# Mutational analysis of a minibinder against a chemotaxis methylesterase

The target is a chemotaxis response regulator protein-glutamate methylesterase from Chloroflexota, possibly a single domain of it. The site is a largely helical surface near its C-terminus, where hydrophobic side chains lie among polar ones.

Target sequence: MQPHPGKKRVLIADTTQETRRNTRVMLSSVKGVEVVAIALDGTQAVEMARLHKPDIVLLDINMSKVNGLAAYRQILKENPRTVCILVSAERHPETLEAARELGIQNFLIKPFIEHELDDAMRDVIRRLDNMPVAQENREARLRRLADEYVRVQRTDEEAVKVLEDAVQLPNPELVWQQTLAMIYVVRQRWEKLKAVAERLEQRK

Starting 69-residue minibinder: SERLREIERLARLVLDAYRRDADQRGLTSAEDFLRLGREVLDLLAVVFTDPLLIEVAEAMIRQYAEENS

The predicted pose of the binder on its target:
Amino acid sequence: MQPHPGKKRVLIADTTQETRRNTRVMLSSVKGVEVVAIALDGTQAVEMARLHKPDIVLLDINMSKVNGLAAYRQILKENPRTVCILVSAERHPETLEAARELGIQNFLIKPFIEHELDDAMRDVIRRLDNMPVAQENREARLRRLADEYVRVQRTDEEAVKVLEDAVQLPNPELVWQQTLAMIYVVRQRWEKLKAVAERLEQRK
Amino acid sequence: SERLREIERLARLVLDAYRRDADQRGLTSAEDFLRLGREVLDLLAVVFTDPLLIEVAEAMIRQYAEENS
Repeated sequence: MQPHPGKKRVLIADTTQETRRNTRVMLSSVKGVEVVAIALDGTQAVEMARLHKPDIVLLDINMSKVNGLAAYRQILKENPRTVCILVSAERHPETLEAARELGIQNFLIKPFIEHELDDAMRDVIRRLDNMPVAQENREARLRRLADEYVRVQRTDEEAVKVLEDAVQLPNPELVWQQTLAMIYVVRQRWEKLKAVAERLEQRK
Repeated sequence: SERLREIERLARLVLDAYRRDADQRGLTSAEDFLRLGREVLDLLAVVFTDPLLIEVAEAMIRQYAEENS
């Protein structure tokens, strides 16, 4: 039985507008992927990866502000499961060695064609599908579920229980608490609404 | 704008829930209706940082109380 046959989420990060556009078009033809963010420089790539949590990042090594290898190193700190395809205009031994030390196994040399991108993507998808699932601790699981339930606007009892547990964690997201507050208003649970407000006051 | 439309949607949810609670309690006094509404709005003001939501919800509750007293 094969779990989770969903699409892989891709971030494109390249300083050049033409490359970003062409890469997005090529990826629209690749089965099993979707582009979820596009970044114009290395700093934006790190931020977009934090916000969107892509499975795959296509990183131009020569991005401004933060280069592609430095950006990937920062992305890995937040999400060790993220896989990179490194894009470069040249094949330099020093660059390849540095990339290998970060675990990068897939490279594209500009200019590349659709077949080359498709082959790299298929290789990365196979690696992601075979990667062992890391065991989440309770806190990480609650944060992930709370974020998901807010995003998809679930208000059923399972979602309420997850949100109630998540707001007890250190530094809970304000949006989790606001979501709970509106659920409590709709359900006329005024004492629980008061508890949400008191918790926010205490943490100021 | 989209922000204003979302604020009005949320304020309507507050009014509707508040109205249902007042009906269940048998509240017929405009004074009691407004008092309960102020208690809820005070709590929401702590939770939400955008005062426009609270302002719109308060106006809706007050208008409802005036039209149905």

All structures and outcomes here are computed predictions, not measurements. Each round mutates the parent sequence, the best design so far, and is compared with it. Residues numbered up to 69 are the binder's, and higher numbers are the target's.

## Round 1: Ala17 to Asp

Ala17, in the binder's first helix, rests against target Val185 and Val186. With Asp, the design comes out far behind in the prediction and has no reliable pose. Burying a carboxylate against valines is probably too costly.

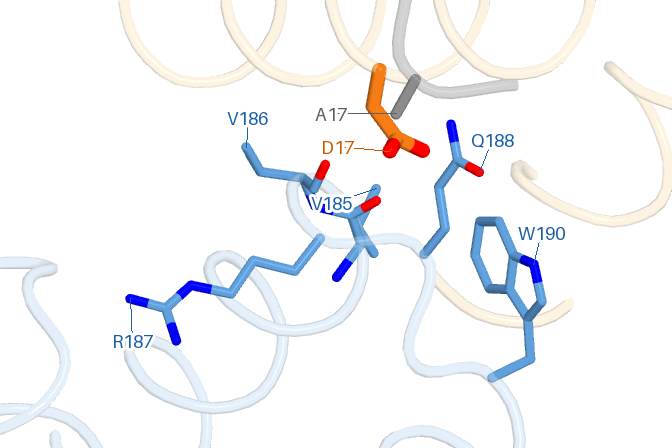
Ala17 to Asp near Val185 and Val186, with the old side chain gray, the new one orange and target residues blue. These views use one predicted model apiece and draw its polar contacts as dashes; the text follows the consensus of the predictions, so the two can differ.

## Round 2: Arg20 to Glu, Leu43 to Val, Leu44 to Gln

Arg20 hydrogen-bonds to the target's Val186 backbone. In the second helix, Leu43 contacts Leu193 and Lys194, and Leu44 contacts Val185 and Leu193. The variant falls far behind, without a dependable predicted complex. Charge reversal at 20 or polarity at 44 could be responsible, but neither is isolated.

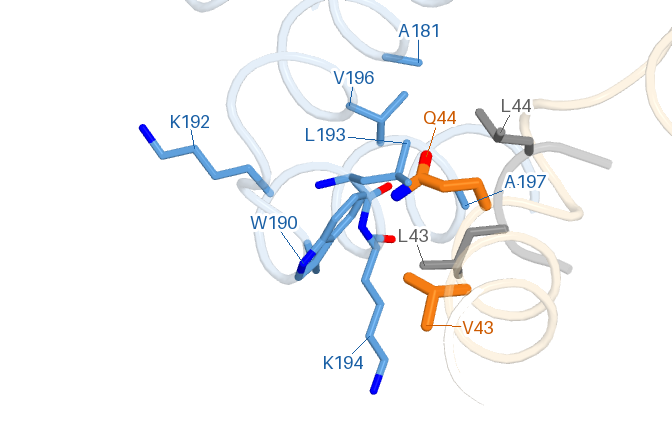
Leu43 to Val and Leu44 to Gln near target Leu193 and Lys194, overlaid on the parent's pose.

## Round 3: Val14 to Leu, Arg20 to Met, Phe48 to Leu

Val14 touches target Met182 and Val185, Arg20 bonds to Val186, and the loop residue Phe48 lies against Gln178 and Met182. The prediction puts this combination far behind and cannot place it with confidence. Reshaping both sides of the Met182 contact may spoil the fit.

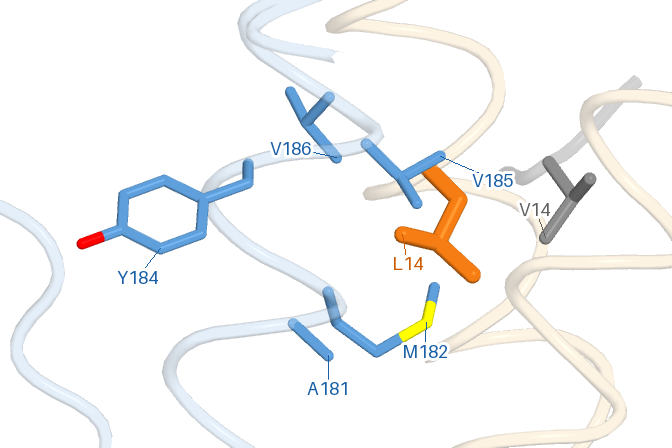
Val14 to Leu near target Met182 and Val185, overlaid on the parent's pose.

## Round 4: Ala17 to Val, Asp21 to Thr, Leu44 to Met

Ala17 and Leu44 both meet target Val185, while Asp21 contacts Gln188 and hydrogen-bonds to Trp190. This design also comes out far behind, its pose uncertain. Crowding at 17 and loss of the carboxylate at 21 are both plausible causes.

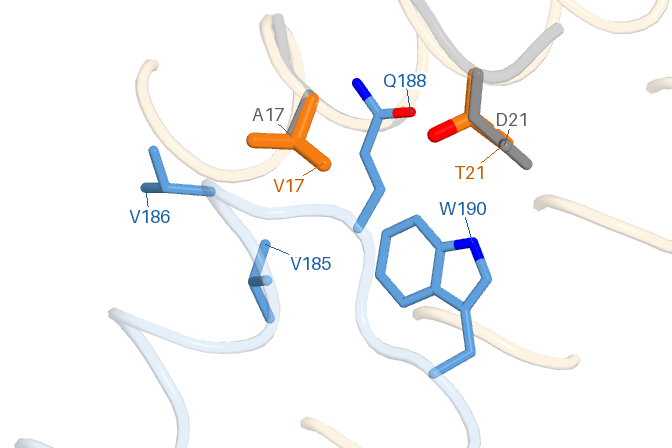
Ala17 to Val and Asp21 to Thr near target Val185 and Trp190, overlaid on the parent's pose.

## Round 5: Leu10 to Arg

Leu10, in the first helix, only grazes target Met182. Arg comes out ahead in the prediction and joins the parent sequence. It packs against Met182, probably because its long aliphatic stem can reach the methionine while its charge stays solvated. Arg20 and Gln24 also gain hydrogen bonds to Gln188, although the Ala17–Val186, Asp21–Gln188 and Leu44–Val185 packing contacts lapse.

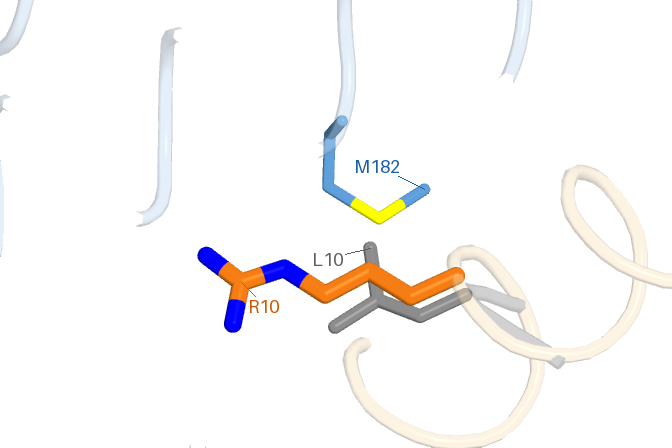
Leu10 to Arg beside target Met182.

## Round 6: Arg10 to Trp, Leu13 to Phe, Val47 to Thr

Arg10 and Leu13 contact target Met182, and Leu13 also meets Val186. Val47 nestles among Gln178, Ala181, Ala197 and Leu200, with a backbone hydrogen bond to Gln178. The mutant lands far behind, and no trustworthy pose emerges. The aromatic rings may be too bulky, or the hydroxyl may suit this mostly nonpolar pocket poorly.

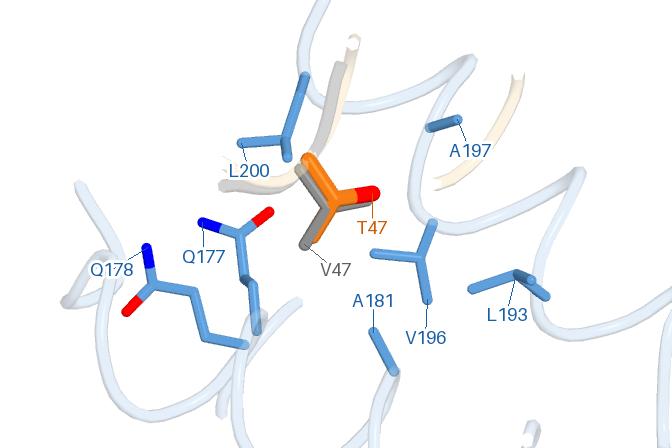
Val47 to Thr among target Gln178, Ala181, Ala197 and Leu200.

## Round 7: Arg20 to Ser

Arg20 now hydrogen-bonds to both the target's Val186 backbone and Gln188. Ser comes out level with the parent and is not retained. It bonds to Gln188 alone, and Gln24 loses its own bond there, suggesting that neither lost interaction is essential.

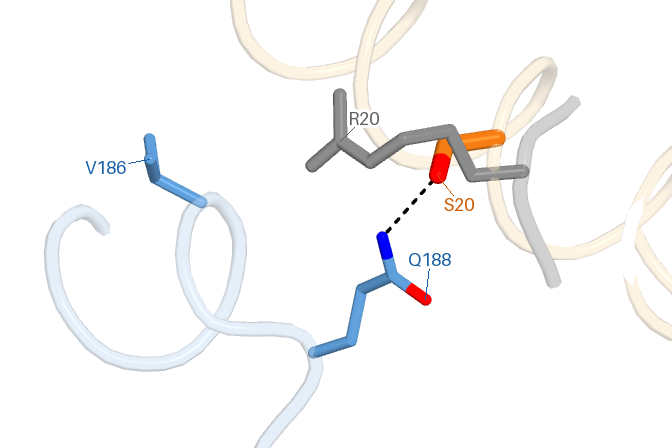
Arg20 to Ser near target Val186 and Gln188.

## Round 8: Ala30 to Pro

Ala30, in the second helix, has no lasting contact with the target. The prediction is essentially unchanged, and the parent stands. Pro likewise stays clear of the interface.

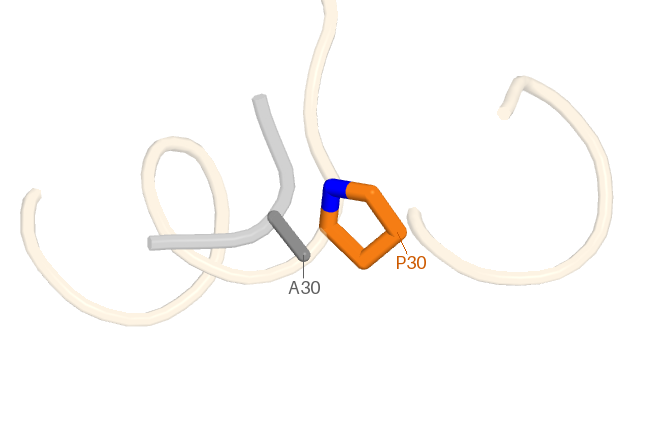
Ala30 to Pro, with no target residue near enough to draw.

## Round 9: Asp21 to Glu

Asp21 packs against and hydrogen-bonds to target Trp190. The prediction places Glu ahead, and it is carried forward. It preserves both interactions and adds a hydrogen bond to Gln188, presumably because the extra methylene lets the carboxylate reach both partners.

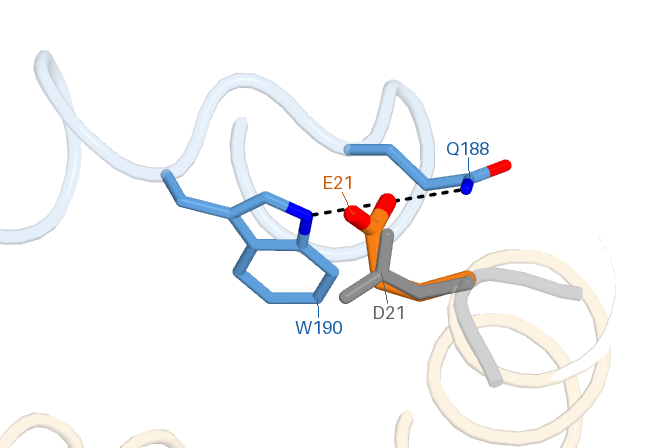
Asp21 to Glu beside target Gln188 and Trp190.

## Round 10: Gln24 to Asp, Met60 to Phe, Ile61 to Phe

Gln24 hydrogen-bonds to target Gln188, while Met60 and Ile61, in the third helix, make no persistent target contact. The result is about even, so the parent is kept. Asp maintains the bond and neither Phe engages the target, which may explain the indifference, although Leu44 loses contact with Leu193.

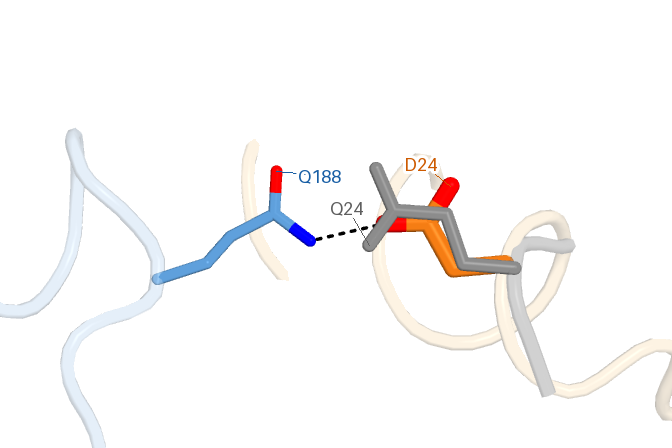
Gln24 to Asp beside target Gln188.

## Round 11: Arg20 to Gln, Gln24 to Ser, Val46 to Gly

Arg20 bonds to target Val186 and Gln188, Gln24 bonds to Gln188, and Val46 lies against Ala197 and Glu201. Together the mutations come out behind in the prediction. Gln20 still bonds to Gln188, but Ser24 disengages and Gly46 only brushes Ala197 and Leu200, while neighbouring contacts rearrange. Glycine removes packing and tends to destabilize helices, making it a likely but unproven contributor.

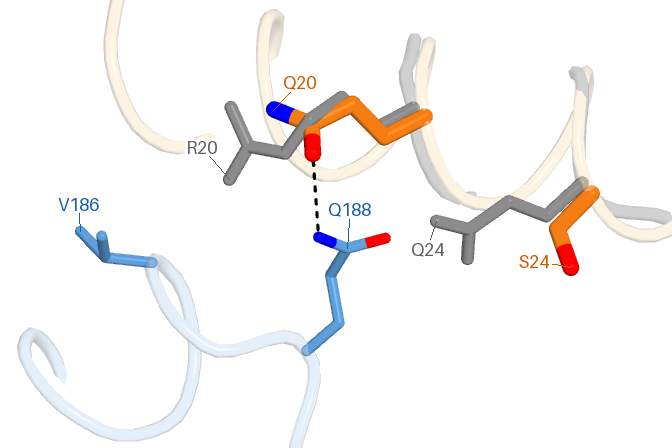
Arg20 to Gln and Gln24 to Ser near target Val186 and Gln188.

## Round 12: Glu21 to Lys, Val46 to Ile, Phe48 to Leu

Glu21 bonds to target Gln188 and Trp190, Val46 contacts Ala197 and Glu201, and Phe48 contacts Gln178 and Met182. The variant trails far behind in the prediction. Ile46 and Leu48 keep the same partners, whereas Lys21 retains only packing against Trp190, and Arg20 and Gln24 lose their bonds to Gln188. New contacts form elsewhere, but losing this polar network is the likeliest cause, since Lys cannot accept hydrogen bonds as Glu does.

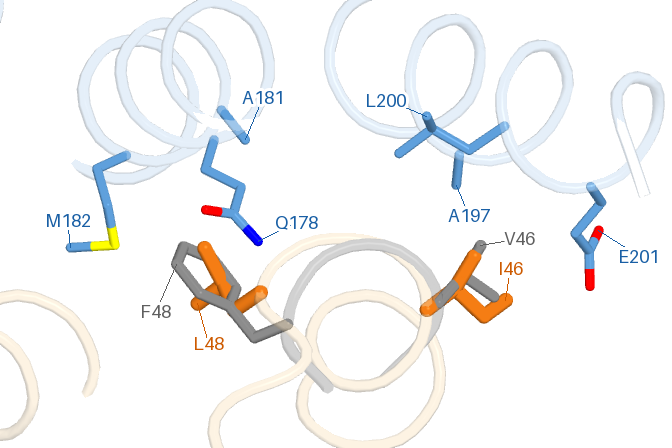
Val46 to Ile and Phe48 to Leu near target Gln178, Met182, Ala197 and Glu201.

## Round 13: Tyr18 to Val, Ala30 to Pro, Thr49 to Pro

Tyr18, in the first helix, and Ala30 lack steady target contacts, and the loop residue Thr49 skims Gln178. This design comes out ahead, and all three mutations enter the parent sequence. Pro49 packs against target Leu174, Leu44 regains Val185, and Ala17 loses a contact with Trp190. Val18 and Pro30 stay off the interface. Proline at 49 may stiffen the loop while adding nonpolar contact, though its share of the gain is not isolated.

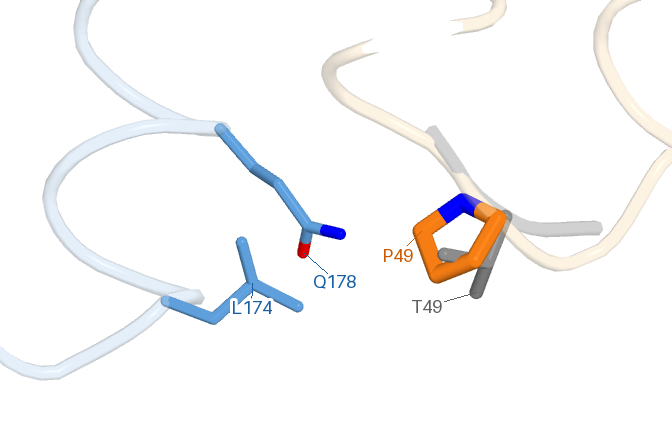
Thr49 to Pro near target Leu174 and Gln178.

## Round 14: Val40 to Ile

Val40, in the second helix, leans on target Trp190. Ile makes little difference to the prediction and is set aside. It keeps that contact, and Val47 picks up Val196; the position apparently accommodates either branched side chain.

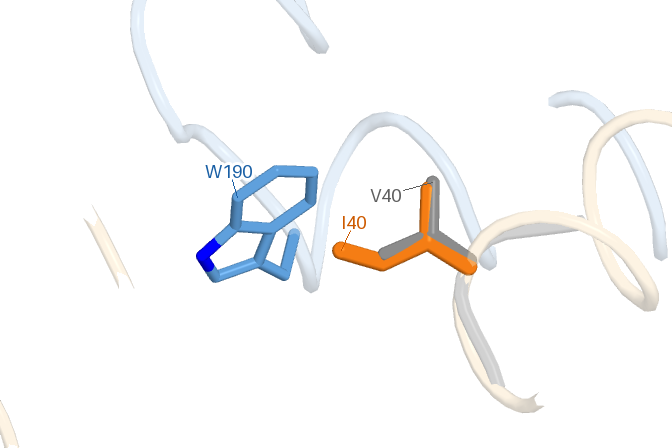
Val40 to Ile beside target Trp190.

## Round 15: Gln24 to Glu

Gln24 hydrogen-bonds to target Gln188. The mutant finishes level, leaving the parent in place. Glu makes the same bond, suggesting that either an amide or a carboxylate serves.

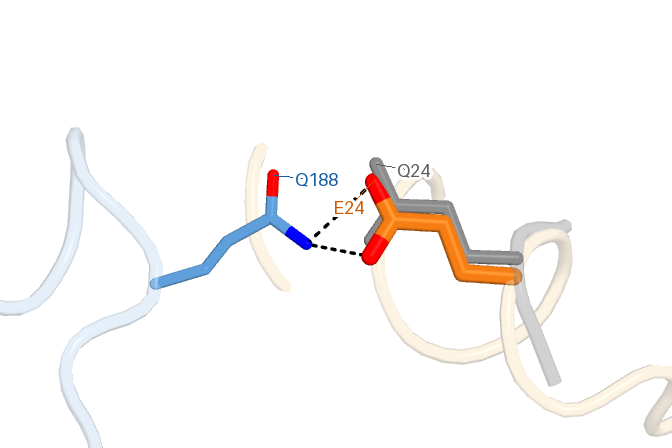
Gln24 to Glu beside target Gln188.

## Round 16: Arg10 to Lys

Arg10 lies against target Met182. Lys comes out neither ahead nor behind and is not adopted. It packs similarly, consistent with the long stem mattering more than the particular basic group.

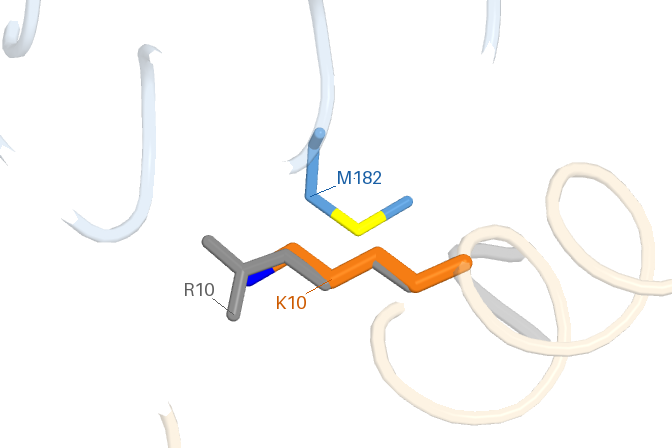
Arg10 to Lys beside target Met182.

## Round 17: Glu6 to Arg, Arg25 to Lys, Leu43 to Val

In the first helix, Glu6 grazes target Gln153 and Arg25 grazes Trp190, while Leu43 contacts Leu193 and Lys194. The prediction is about the same, and the parent remains. Arg6 and Lys25 make no steady contact, Val43 keeps both partners, and Val47 gains Val196. This tolerance hints that the other mutations account for the loss in round 2.

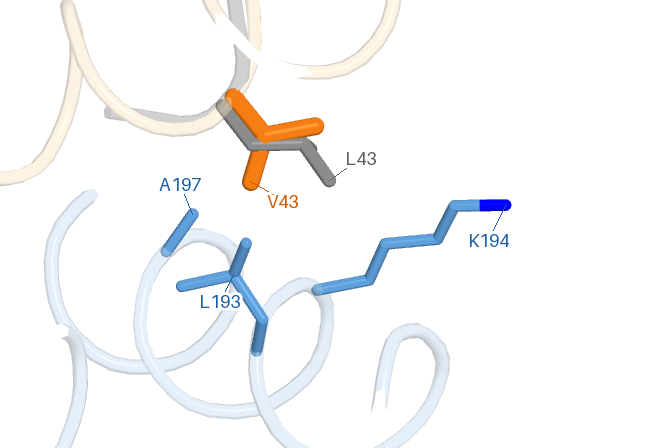
Leu43 to Val near target Leu193 and Lys194.

## The resulting design

The best design is that of round 13, carrying Leu10 to Arg, Tyr18 to Val, Asp21 to Glu, Ala30 to Pro and Thr49 to Pro. It comes out far ahead of the start, with a confidently predicted interface.

Final sequence: SERLREIERRARLVLDAVRREADQRGLTSPEDFLRLGREVLDLLAVVFPDPLLIEVAEAMIRQYAEENS

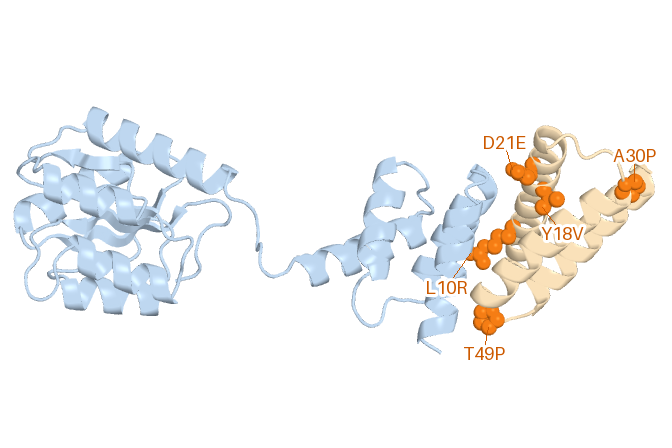
The final complex, with the target pale blue, the binder pale orange and side chains that differ from the start as orange spheres.

## What the target asks of a binder

The predictions favor a hydrophobic core with a polar edge. Binder Leu13, Ala17, Leu44 and Phe48 cover the target's Met182, Val185 and Val186 patch, and Val47 fills the pocket between Ala181, Ala197 and Leu200. Branched aliphatic residues at 40, 43 and 46 meet Trp190, Leu193 and Ala197. A long basic residue suits position 10, and Pro at 49 reaches Leu174. At the edge, Glu is preferred at 21, bridging Gln188 and Trp190, while position 20 accepts Arg or Ser and position 24 accepts Gln, Glu or Asp.

The clearest thing to avoid is Asp at 17. Lys at 21, Gly at 46, polar residues at 44 or 47, Leu at 48 and added bulk at 10, 13, 14 or 17 also warrant caution, although each is tested only alongside other mutations.